Student: The target is a BON domain-containing protein from Mycobacteriaceae: MSTAQQAYDVLDRLDASGDRCTVAYQLADGTTRSIEGTMSTTEARVAVAVAADLGATRITIGRFDS

The starting antibody Fv, numbered sequentially along its heavy (H:) and light (L:) chains, is: VH: EVKLVESGPELKKPGETVKISCKASGFTLTYSLMNWVKQAPGKGLKWMGWIDTNTGEITYADDFKGRFAFSLETSASTAYLQINNLKNEDTATYFCARRDLRYSPEVYWGQGTTLTVSS VL: DIVMTQAPATLSVTPGDRVSLSCRASQSLLFPPYWYQQKSHESPRLLLKYGSTLMSGIPSRFSGSGSGSDFTLTINSVEPEDVGMYYCQNIGFGSFTFGGGTKLEIK

Predicted complex (target, then binder):
């Protein structure tokens, strides 16, 4: 299971709760990005899709209860 | 072969309502954002917003909060743009554009629907 | 919404010229923008993703650069077929606004 698929599975579970989330990812060269702020699961999917397309080796979804 | 087919041209009068459809062919309409884009004659592309084909979450661009409504009919693989209380300035070509959120982050564009609003 | 500002509004050039189209965002972008070409009466065509990644089938004379809030599309040697409108688009945080566009025309 790819790192992007694991992230999508987390986001699918979060859809039902309506919780906001955070996204961080690591690229193959070791560069890390932590996206500032919280976002909806839809916004997170945009970020995950782009990170995966850029070759991210790790993607982490954090939950932020409202 | 993945494509988006929009409904045909519309001729309307001010005050009327129009509903433009965008039907996905060759794939299931899931795991994507369906975007709507306005282009008035001789003008640039204006992003109107999107609808999440899975959750139904909607975002409208600032200039399109009001008379504009996005919806889905997932059983028919179709997205809709409804414009209420039509104005002459709504005369434009309206594109749907699908952005995949999961497997292949490609963007597919519909052919555009021309709307003319005149007295 | 993020505002994307393109300059110049119109470029009139001779075939073979090297040209650069500017795209500036109102704030630093999460991801570099997409670049589109649109010819008359057609749907837009994606040229570059993430500011610099050339899409399959797009001629190598197109390239992109920039970071943060300043981005450039470069056409190394303009061909007559390049006539059309060029748009940059924000692709992050669910606000996918376009720039106002640059019209490329041949003298």
């Amino acid at each position: 299971m790819s790192t992007a698929q694991q992230a999508y599975d987390v986001l699918d579970r979060l859809d039902a709760s309506g919780d906001r989330c955070t996204v961080a990812y690591q690229l193959a060269d070791g560069t890390t990005r932590s996206i500032e702020g919280t976002m909806s699961t839809t916004e997170a999917r945009v970020a995950v899709a782009v990170a995966a397309d850029l070759g991210a080796t790790r993607i982490t979804i954090g939950r932020f209860d409202s | 072969e993945v494509k988006l087919v929009e409904s045909g041209p519309e001729l309307k009068k001010p005050g009327e309502t129009v509903k433009i459809s965008c039907k996905a062919s060759g794939f299931t309409l899931t795991y994507s954002l369906m975007n709507w884009v306005k282009q008035a004659p001789g003008k640039g592309l204006k992003w109107m917003g999107w609808i999440d084909t899975n959750t139904g979450e909607i975002t409208y661009a600032d200039d399109f909060k009001g008379r504009f409504a996005f919806s889905l009919e997932t059983s028919a693989s179709t997205a809709y743009l409804q414009i209420n209380n039509l104005k002459n300035e709504d005369t434009a070509t309206y594109f749907c554009a699908r952005r995949d959120l999961r497997y292949s982050p490609e963007v597919y564009w519909g052919q555009g629907t021309t709307l003319t609003v005149s007295s | 919404d993020i505002v994307m500002t393109q300059a110049p509004a119109t470029l009139s050039v001779t075939p073979g010229d090297r040209v650069s189209l500017s795209c500036r965002a109102s704030q630093s972008l999460l991801f570099p923008p997409y670049w589109y070409q649109q010819k008359s009466h057609e749907s837009p065509r994606l040229l570059l993703k993430y500011g610099s990644t050339l899409m399959s089938g797009i001629p190598s004379r197109f390239s992109g650069s920039g970071s943060g809030s300043d981005f450039t599309l470069t056409i190394n040697s303009v061909e007559p077929e390049d006539v059309g409108m060029y748009y940059c688009q924000n692709i992050g945080f669910g606000s996918f606004t376009f720039g106002g566009g640059t019209k490329l025309e041949i003298k």

Tutor: All structures and binding outcomes here are computed rather than measured.

Student: In the model, does H:Y31L/H:L101F tighten or loosen the complex?

Tutor: It loosens it. In CDR-H1, H:Leu31 loses tyrosine's faint touch on target Asp12. In CDR-H3, H:Phe101 keeps leucine's contact with target Val46 but not Arg45, and both H:101 and H:Arg102 lose backbone hydrogen bonds to target Tyr8. Either replacement could be responsible.

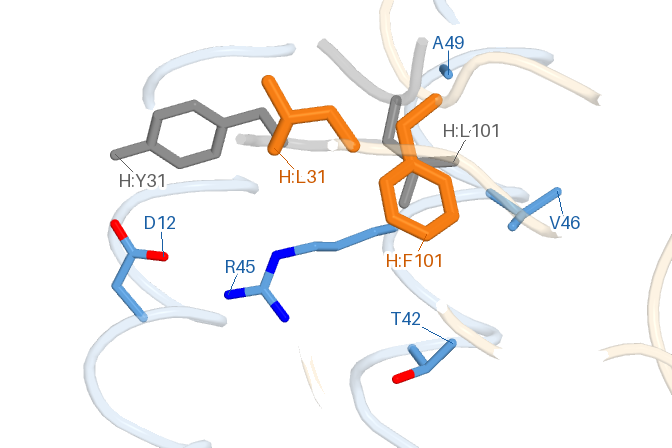
H:Y31L/H:L101F near target Asp12, Arg45 and Val46, with old side chains gray, new ones orange and target residues blue. In every panel, a dashed line is a polar contact in that particular model; the text follows the consensus of the predictions, so the two can differ.

Student: Does H:D52Y/H:R99Y/L:K49N raise predicted binding?

Tutor: No, it lowers it sharply, leaving no reliable pose. In the parent sequence, H:Asp52 of CDR-H2 hydrogen-bonds to target Thr42, framework L:Lys49 forms a salt bridge with target Asp53, and H:Arg99 grazes the target. Removing two polar anchors together may be the cause.

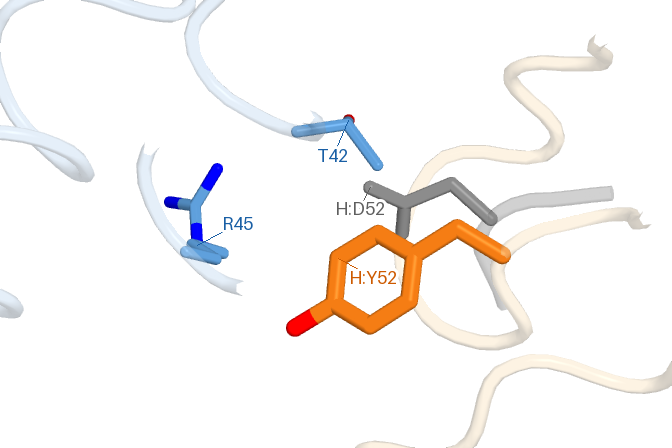
H:D52Y beside target Thr42 and Arg45.

Student: How would you classify the predicted effect of H:S104R on affinity?

Tutor: Neutral. Neither serine nor arginine holds a steady target contact here, so the added charge apparently finds no partner.

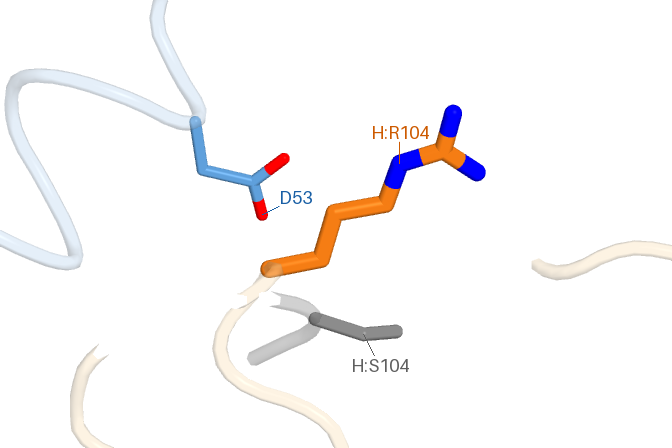
H:S104R with target Asp53.

Student: Does H:R99F/H:P105S tighten the modelled complex?

Tutor: It is about unchanged. H:Phe99 rests against target Val46, and H:Ser105 trades proline's contact with Asp53 for a hydrogen bond to the Ala49 backbone. Hydrogen bonds appear elsewhere, but L:Phe31 leaves target Tyr25 and Leu54, so gains and losses may cancel.

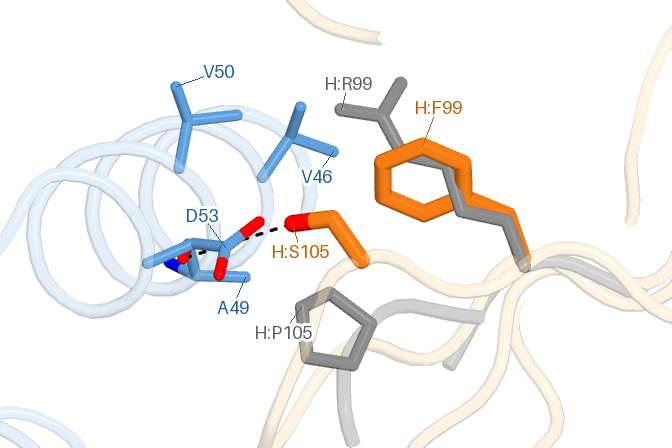
H:R99F/H:P105S with target Val46, Ala49, Val50 and Asp53.

Student: Is H:R102S/L:K49G/L:Y50W expected to raise binding?

Tutor: No, it falls steeply, and the mutant has no trustworthy pose. H:Arg102 lay against target Tyr8 and paired with Asp12. L:Lys49 and CDR-L2's L:Tyr50 both held target Asp53, the tyrosine also covering Val50 and Leu54. Disturbing both patches is probably too much.

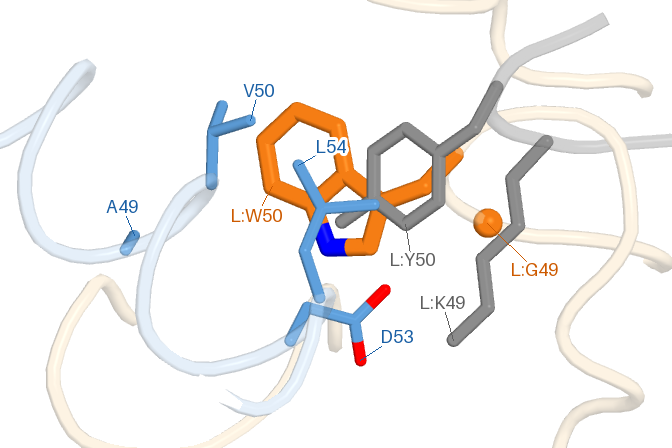
L:K49G/L:Y50W near target Val50, Asp53 and Leu54.

Student: Is H:Y103A predicted to be affinity-enhancing, affinity-reducing or neutral?

Tutor: Neutral. This tyrosine only brushes target Gln5, so alanine, with no steady contact, seems to give up little.

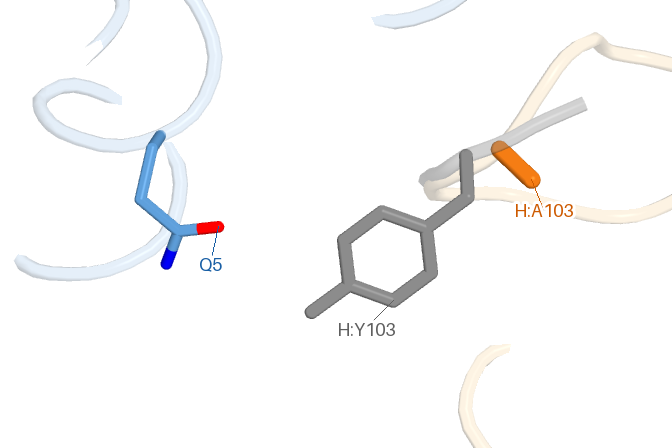
H:Y103A with target Gln5.

Student: Does H:L101V/H:Y103F/L:Y50L tighten or loosen the modelled complex?

Tutor: It loosens it. H:Val101 and H:Phe103 preserve the old contacts. L:Leu50 still covers target Val50, Asp53 and Leu54 but has no hydroxyl to hydrogen-bond with Asp53. That loss is a plausible cause, though it isn't isolated.

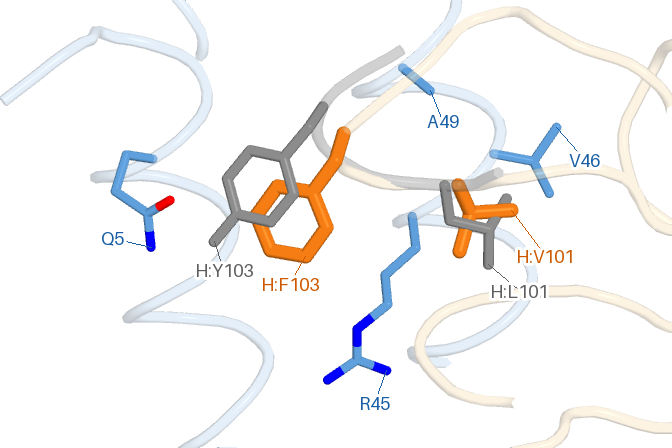
H:L101V/H:Y103F with target Gln5, Arg45 and Val46.

Student: Does H:L101Y raise predicted binding?

Tutor: No, it stays flat. Tyrosine keeps the backbone bond to target Tyr8 and the packing against Arg45 and Val46, so a ring evidently can fit. All the earlier mutants are set aside, as is this one.

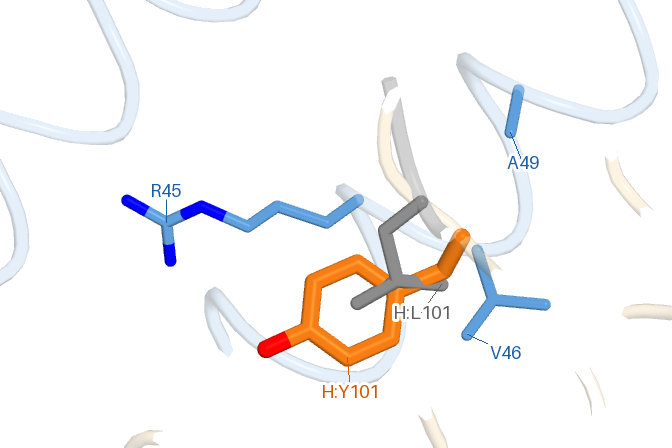
H:L101Y with target Arg45, Val46 and Ala49.

Student: Classify H:R102K/L:F31D by predicted affinity.

Tutor: Affinity-reducing. H:Lys102 still touches target Tyr8 but loses the backbone bond to it and the Asp12 salt bridge. In CDR-L1, L:Phe31 sat among target Tyr25, Ala47, Val50 and Leu54, whereas aspartate reaches only Val50. A charge probably suits that greasy patch poorly.

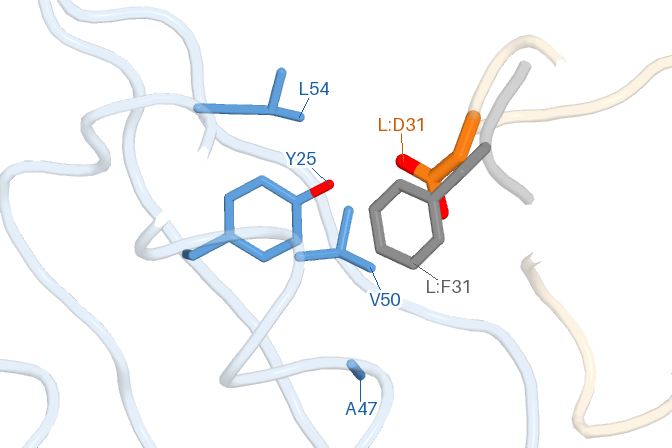
L:F31D with target Tyr25, Ala47, Val50 and Leu54.

Student: What does L:F93L do to the modelled complex?

Tutor: It tightens it, and this mutant becomes the parent sequence. In CDR-L3, phenylalanine touched target Ile35 and Met39. Leucine keeps Met39 and exchanges Ile35 for Glu43 and Val46. The smaller side chain seems to fit the helix better, although L:Phe31 slips off target Leu54.

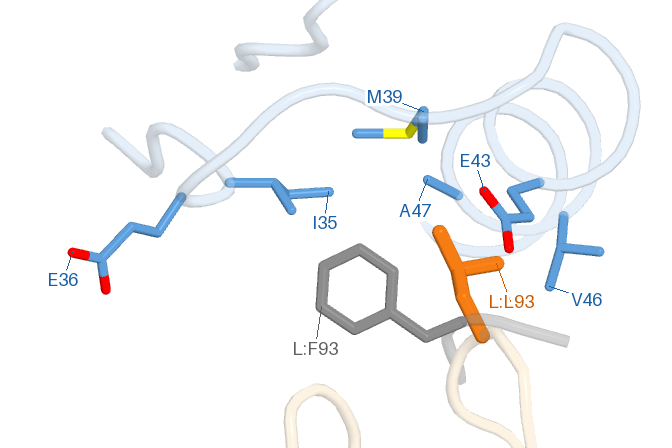
L:F93L with target Ile35, Met39, Glu43 and Val46.

Student: Does L:F31K raise predicted binding?

Tutor: No, it lowers it greatly, and no dependable pose emerges. The ring lay against target Tyr25, Ala47 and Val50. Together with the aspartate mutant, this suggests the patch disfavors either charge.

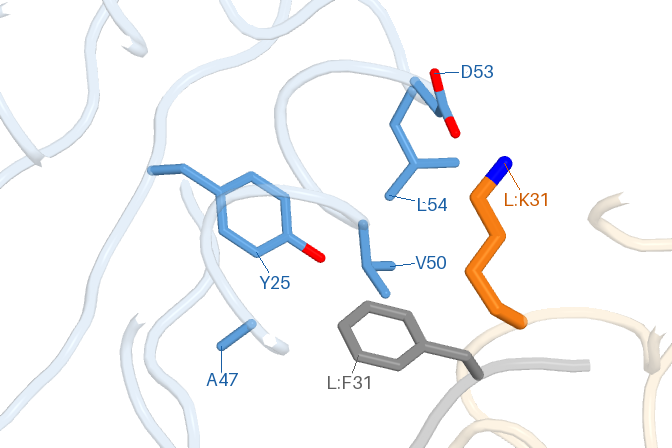
L:F31K with target Tyr25, Ala47 and Val50.

Student: How does L:Y50K classify in the predictions?

Tutor: Strongly affinity-reducing. Lysine still touches target Asp53 and Leu54, but it loses Val50, and its hydrogen bond goes to the Asp53 backbone. Positive charge near an aspartate apparently cannot substitute for tyrosine's ring and hydroxyl.

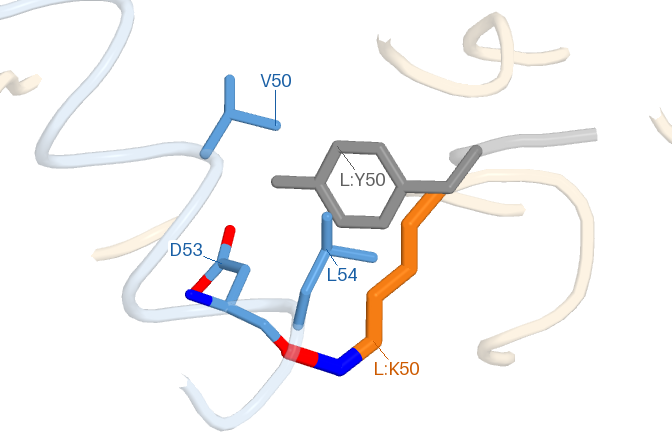
L:Y50K with target Val50, Asp53 and Leu54.

Student: Does H:L101I/L:G51A tighten or loosen the modelled complex?

Tutor: It tightens it, and both replacements carry forward. H:Ile101 keeps target Arg45 and Val46 and regains the backbone bond to Tyr8, which the parent sequence had lost. L:51 has no steady contact as glycine or alanine. Either change might steady its loop.

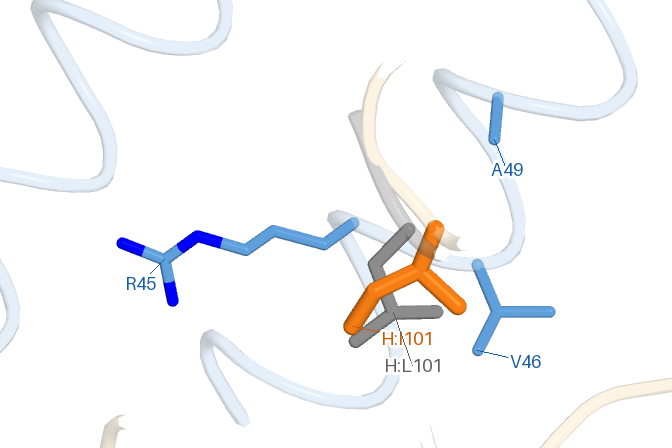
H:L101I with target Arg45, Val46 and Ala49.

Student: Is H:R102Y/L:G94S expected to raise binding?

Tutor: It is, and both join the parent sequence. H:Tyr102 gives up the Asp12 salt bridge and Tyr8 backbone bond, but stays against target Tyr8, hydrogen-bonds to Gln5 and removes a positive charge near Arg45. Neighboring H:Tyr103 now engages Gln5 and Tyr8 too. L:Ser94 hydrogen-bonds to target Glu43, which glycine only skimmed. Both sites may contribute.

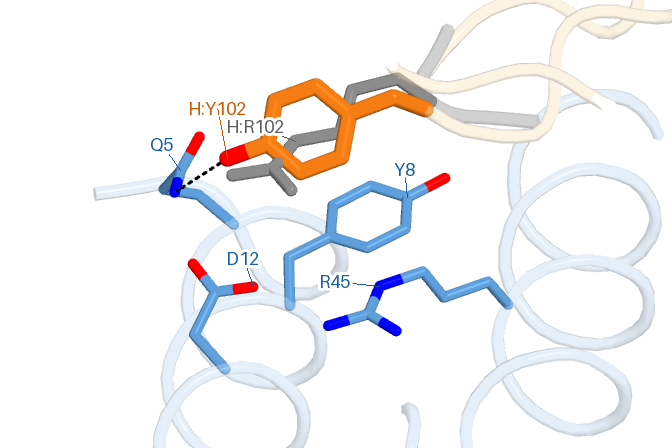
H:R102Y with target Gln5, Tyr8, Asp12 and Arg45.

Student: Classify the predicted effect of H:T53V/H:D100S/H:P105L.

Tutor: Affinity-enhancing, and all three are kept. H:Val53 and H:Ser100 make no steady contact, and the old residues made little or none. Where proline met target Ala49 and Asp53, H:Leu105 covers Val46, Ala49 and Val50, a good hydrophobic match. H:Tyr31 also gains a hydrogen bond to target Asp12. No replacement can take sole credit.

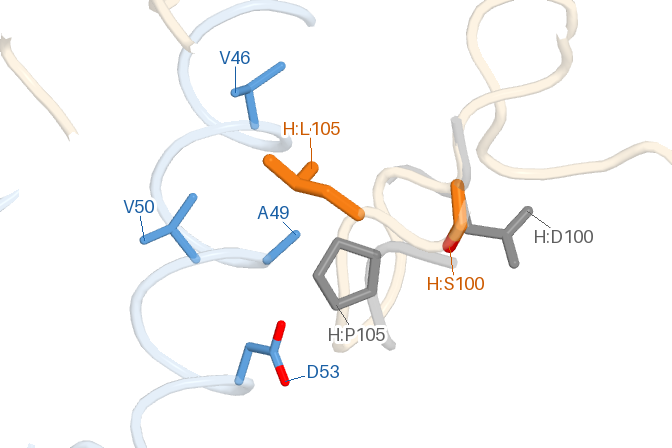
H:D100S/H:P105L with target Val46, Ala49, Val50 and Asp53.

Student: Does H:Y103P/L:L93V tighten the modelled complex?

Tutor: No, it loosens it greatly. By now H:Tyr103 hydrogen-bonds to target Ser2, Gln5 and Tyr8 and nestles against Ala4, Tyr8 and Ala52. Proline, lacking both the aromatic ring and a backbone NH, keeps none of this. L:Val93 also exchanges target Met39 for Ala47. A position that once tolerated alanine seems to have become important.

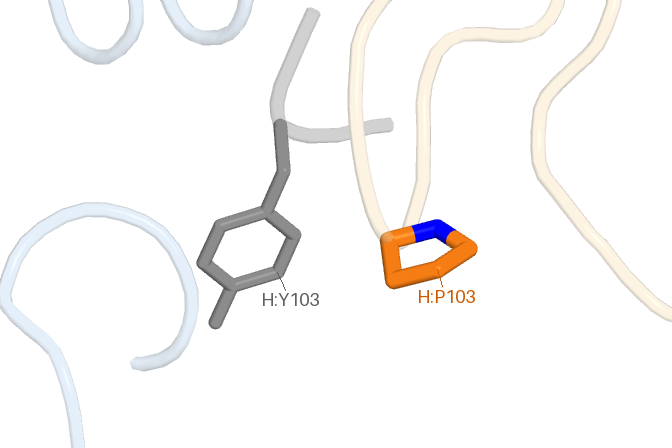
H:Y103P, with the old binder laid onto the new pose and no target residue close enough to draw.

Student: Does H:L33E raise predicted binding?

Tutor: No, it lowers it sharply. In CDR-H1, either residue only grazes target Thr42 and Val46, so the contacts don't explain it. Burying a carboxylate may be costly.

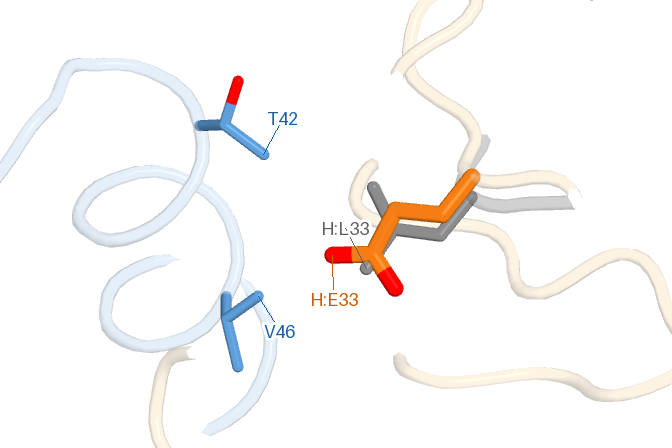
H:L33E with target Thr42 and Val46.

Student: Where does H:Y102W/H:L105Y fall in predicted affinity?

Tutor: It is affinity-reducing. H:Trp102 keeps target Tyr8 but loses the Gln5 hydrogen bond. H:Tyr105 covers the same residues as leucine, while L:Phe96 leaves target Val46 and H:Ser104 leaves Asp53. The lost bond or crowding by larger rings could be responsible.

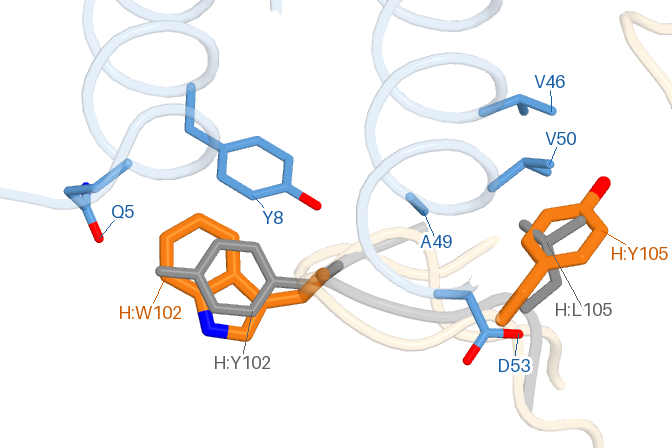
H:Y102W/H:L105Y with target Gln5, Tyr8, Val46 and Val50.

Student: Which design is best overall?

Tutor: The one carrying H:T53V/H:D100S/H:L101I/H:R102Y/H:P105L and L:G51A/L:F93L/L:G94S, predicted to bind far better than the start, with a confidently modelled interface: VH: EVKLVESGPELKKPGETVKISCKASGFTLTYSLMNWVKQAPGKGLKWMGWIDVNTGEITYADDFKGRFAFSLETSASTAYLQINNLKNEDTATYFCARRSIYYSLEVYWGQGTTLTVSS VL: DIVMTQAPATLSVTPGDRVSLSCRASQSLLFPPYWYQQKSHESPRLLLKYASTLMSGIPSRFSGSGSGSDFTLTINSVEPEDVGMYYCQNIGLSSFTFGGGTKLEIK

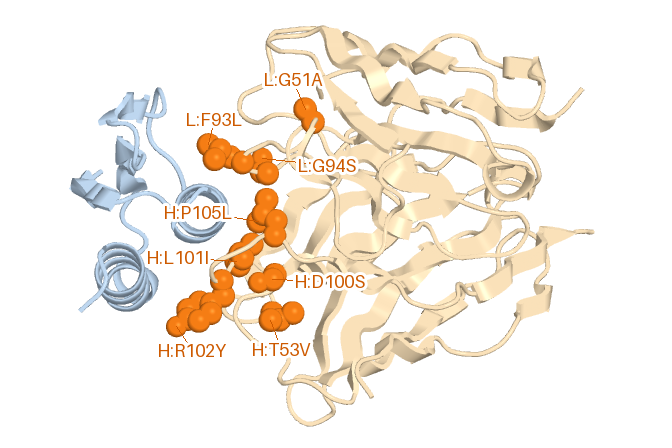
The final complex, with the target pale blue, the binder pale orange and changed side chains as orange spheres.

Student: What does this target want from a binder?

Tutor: The predictions favor hydrophobic cover along the target helix around Val46, Ala49 and Val50, supplied by H:Ile101, H:Leu105, L:Phe31 and L:Phe96, with L:Leu93 beside Met39. On the helix bearing Gln5 and Tyr8, they favor tyrosines at H:102 and H:103, which both pack and hydrogen-bond.

Polar partners surround that core: H:Asp52, H:Thr55 and H:Glu57 for Thr42, L:Ser94 for Glu43, H:Tyr31 for Asp12, and L:Lys49 and L:Tyr50 for Asp53. Several of these preferences rest on combined replacements or on contacts alone.

The clearest things to avoid are lysine at L:31 or L:50 and glutamate at H:33. Less certainly, the predictions disfavor aspartate at L:31, proline at H:103, larger rings at H:102 and H:105 together, and removing several polar anchors at once.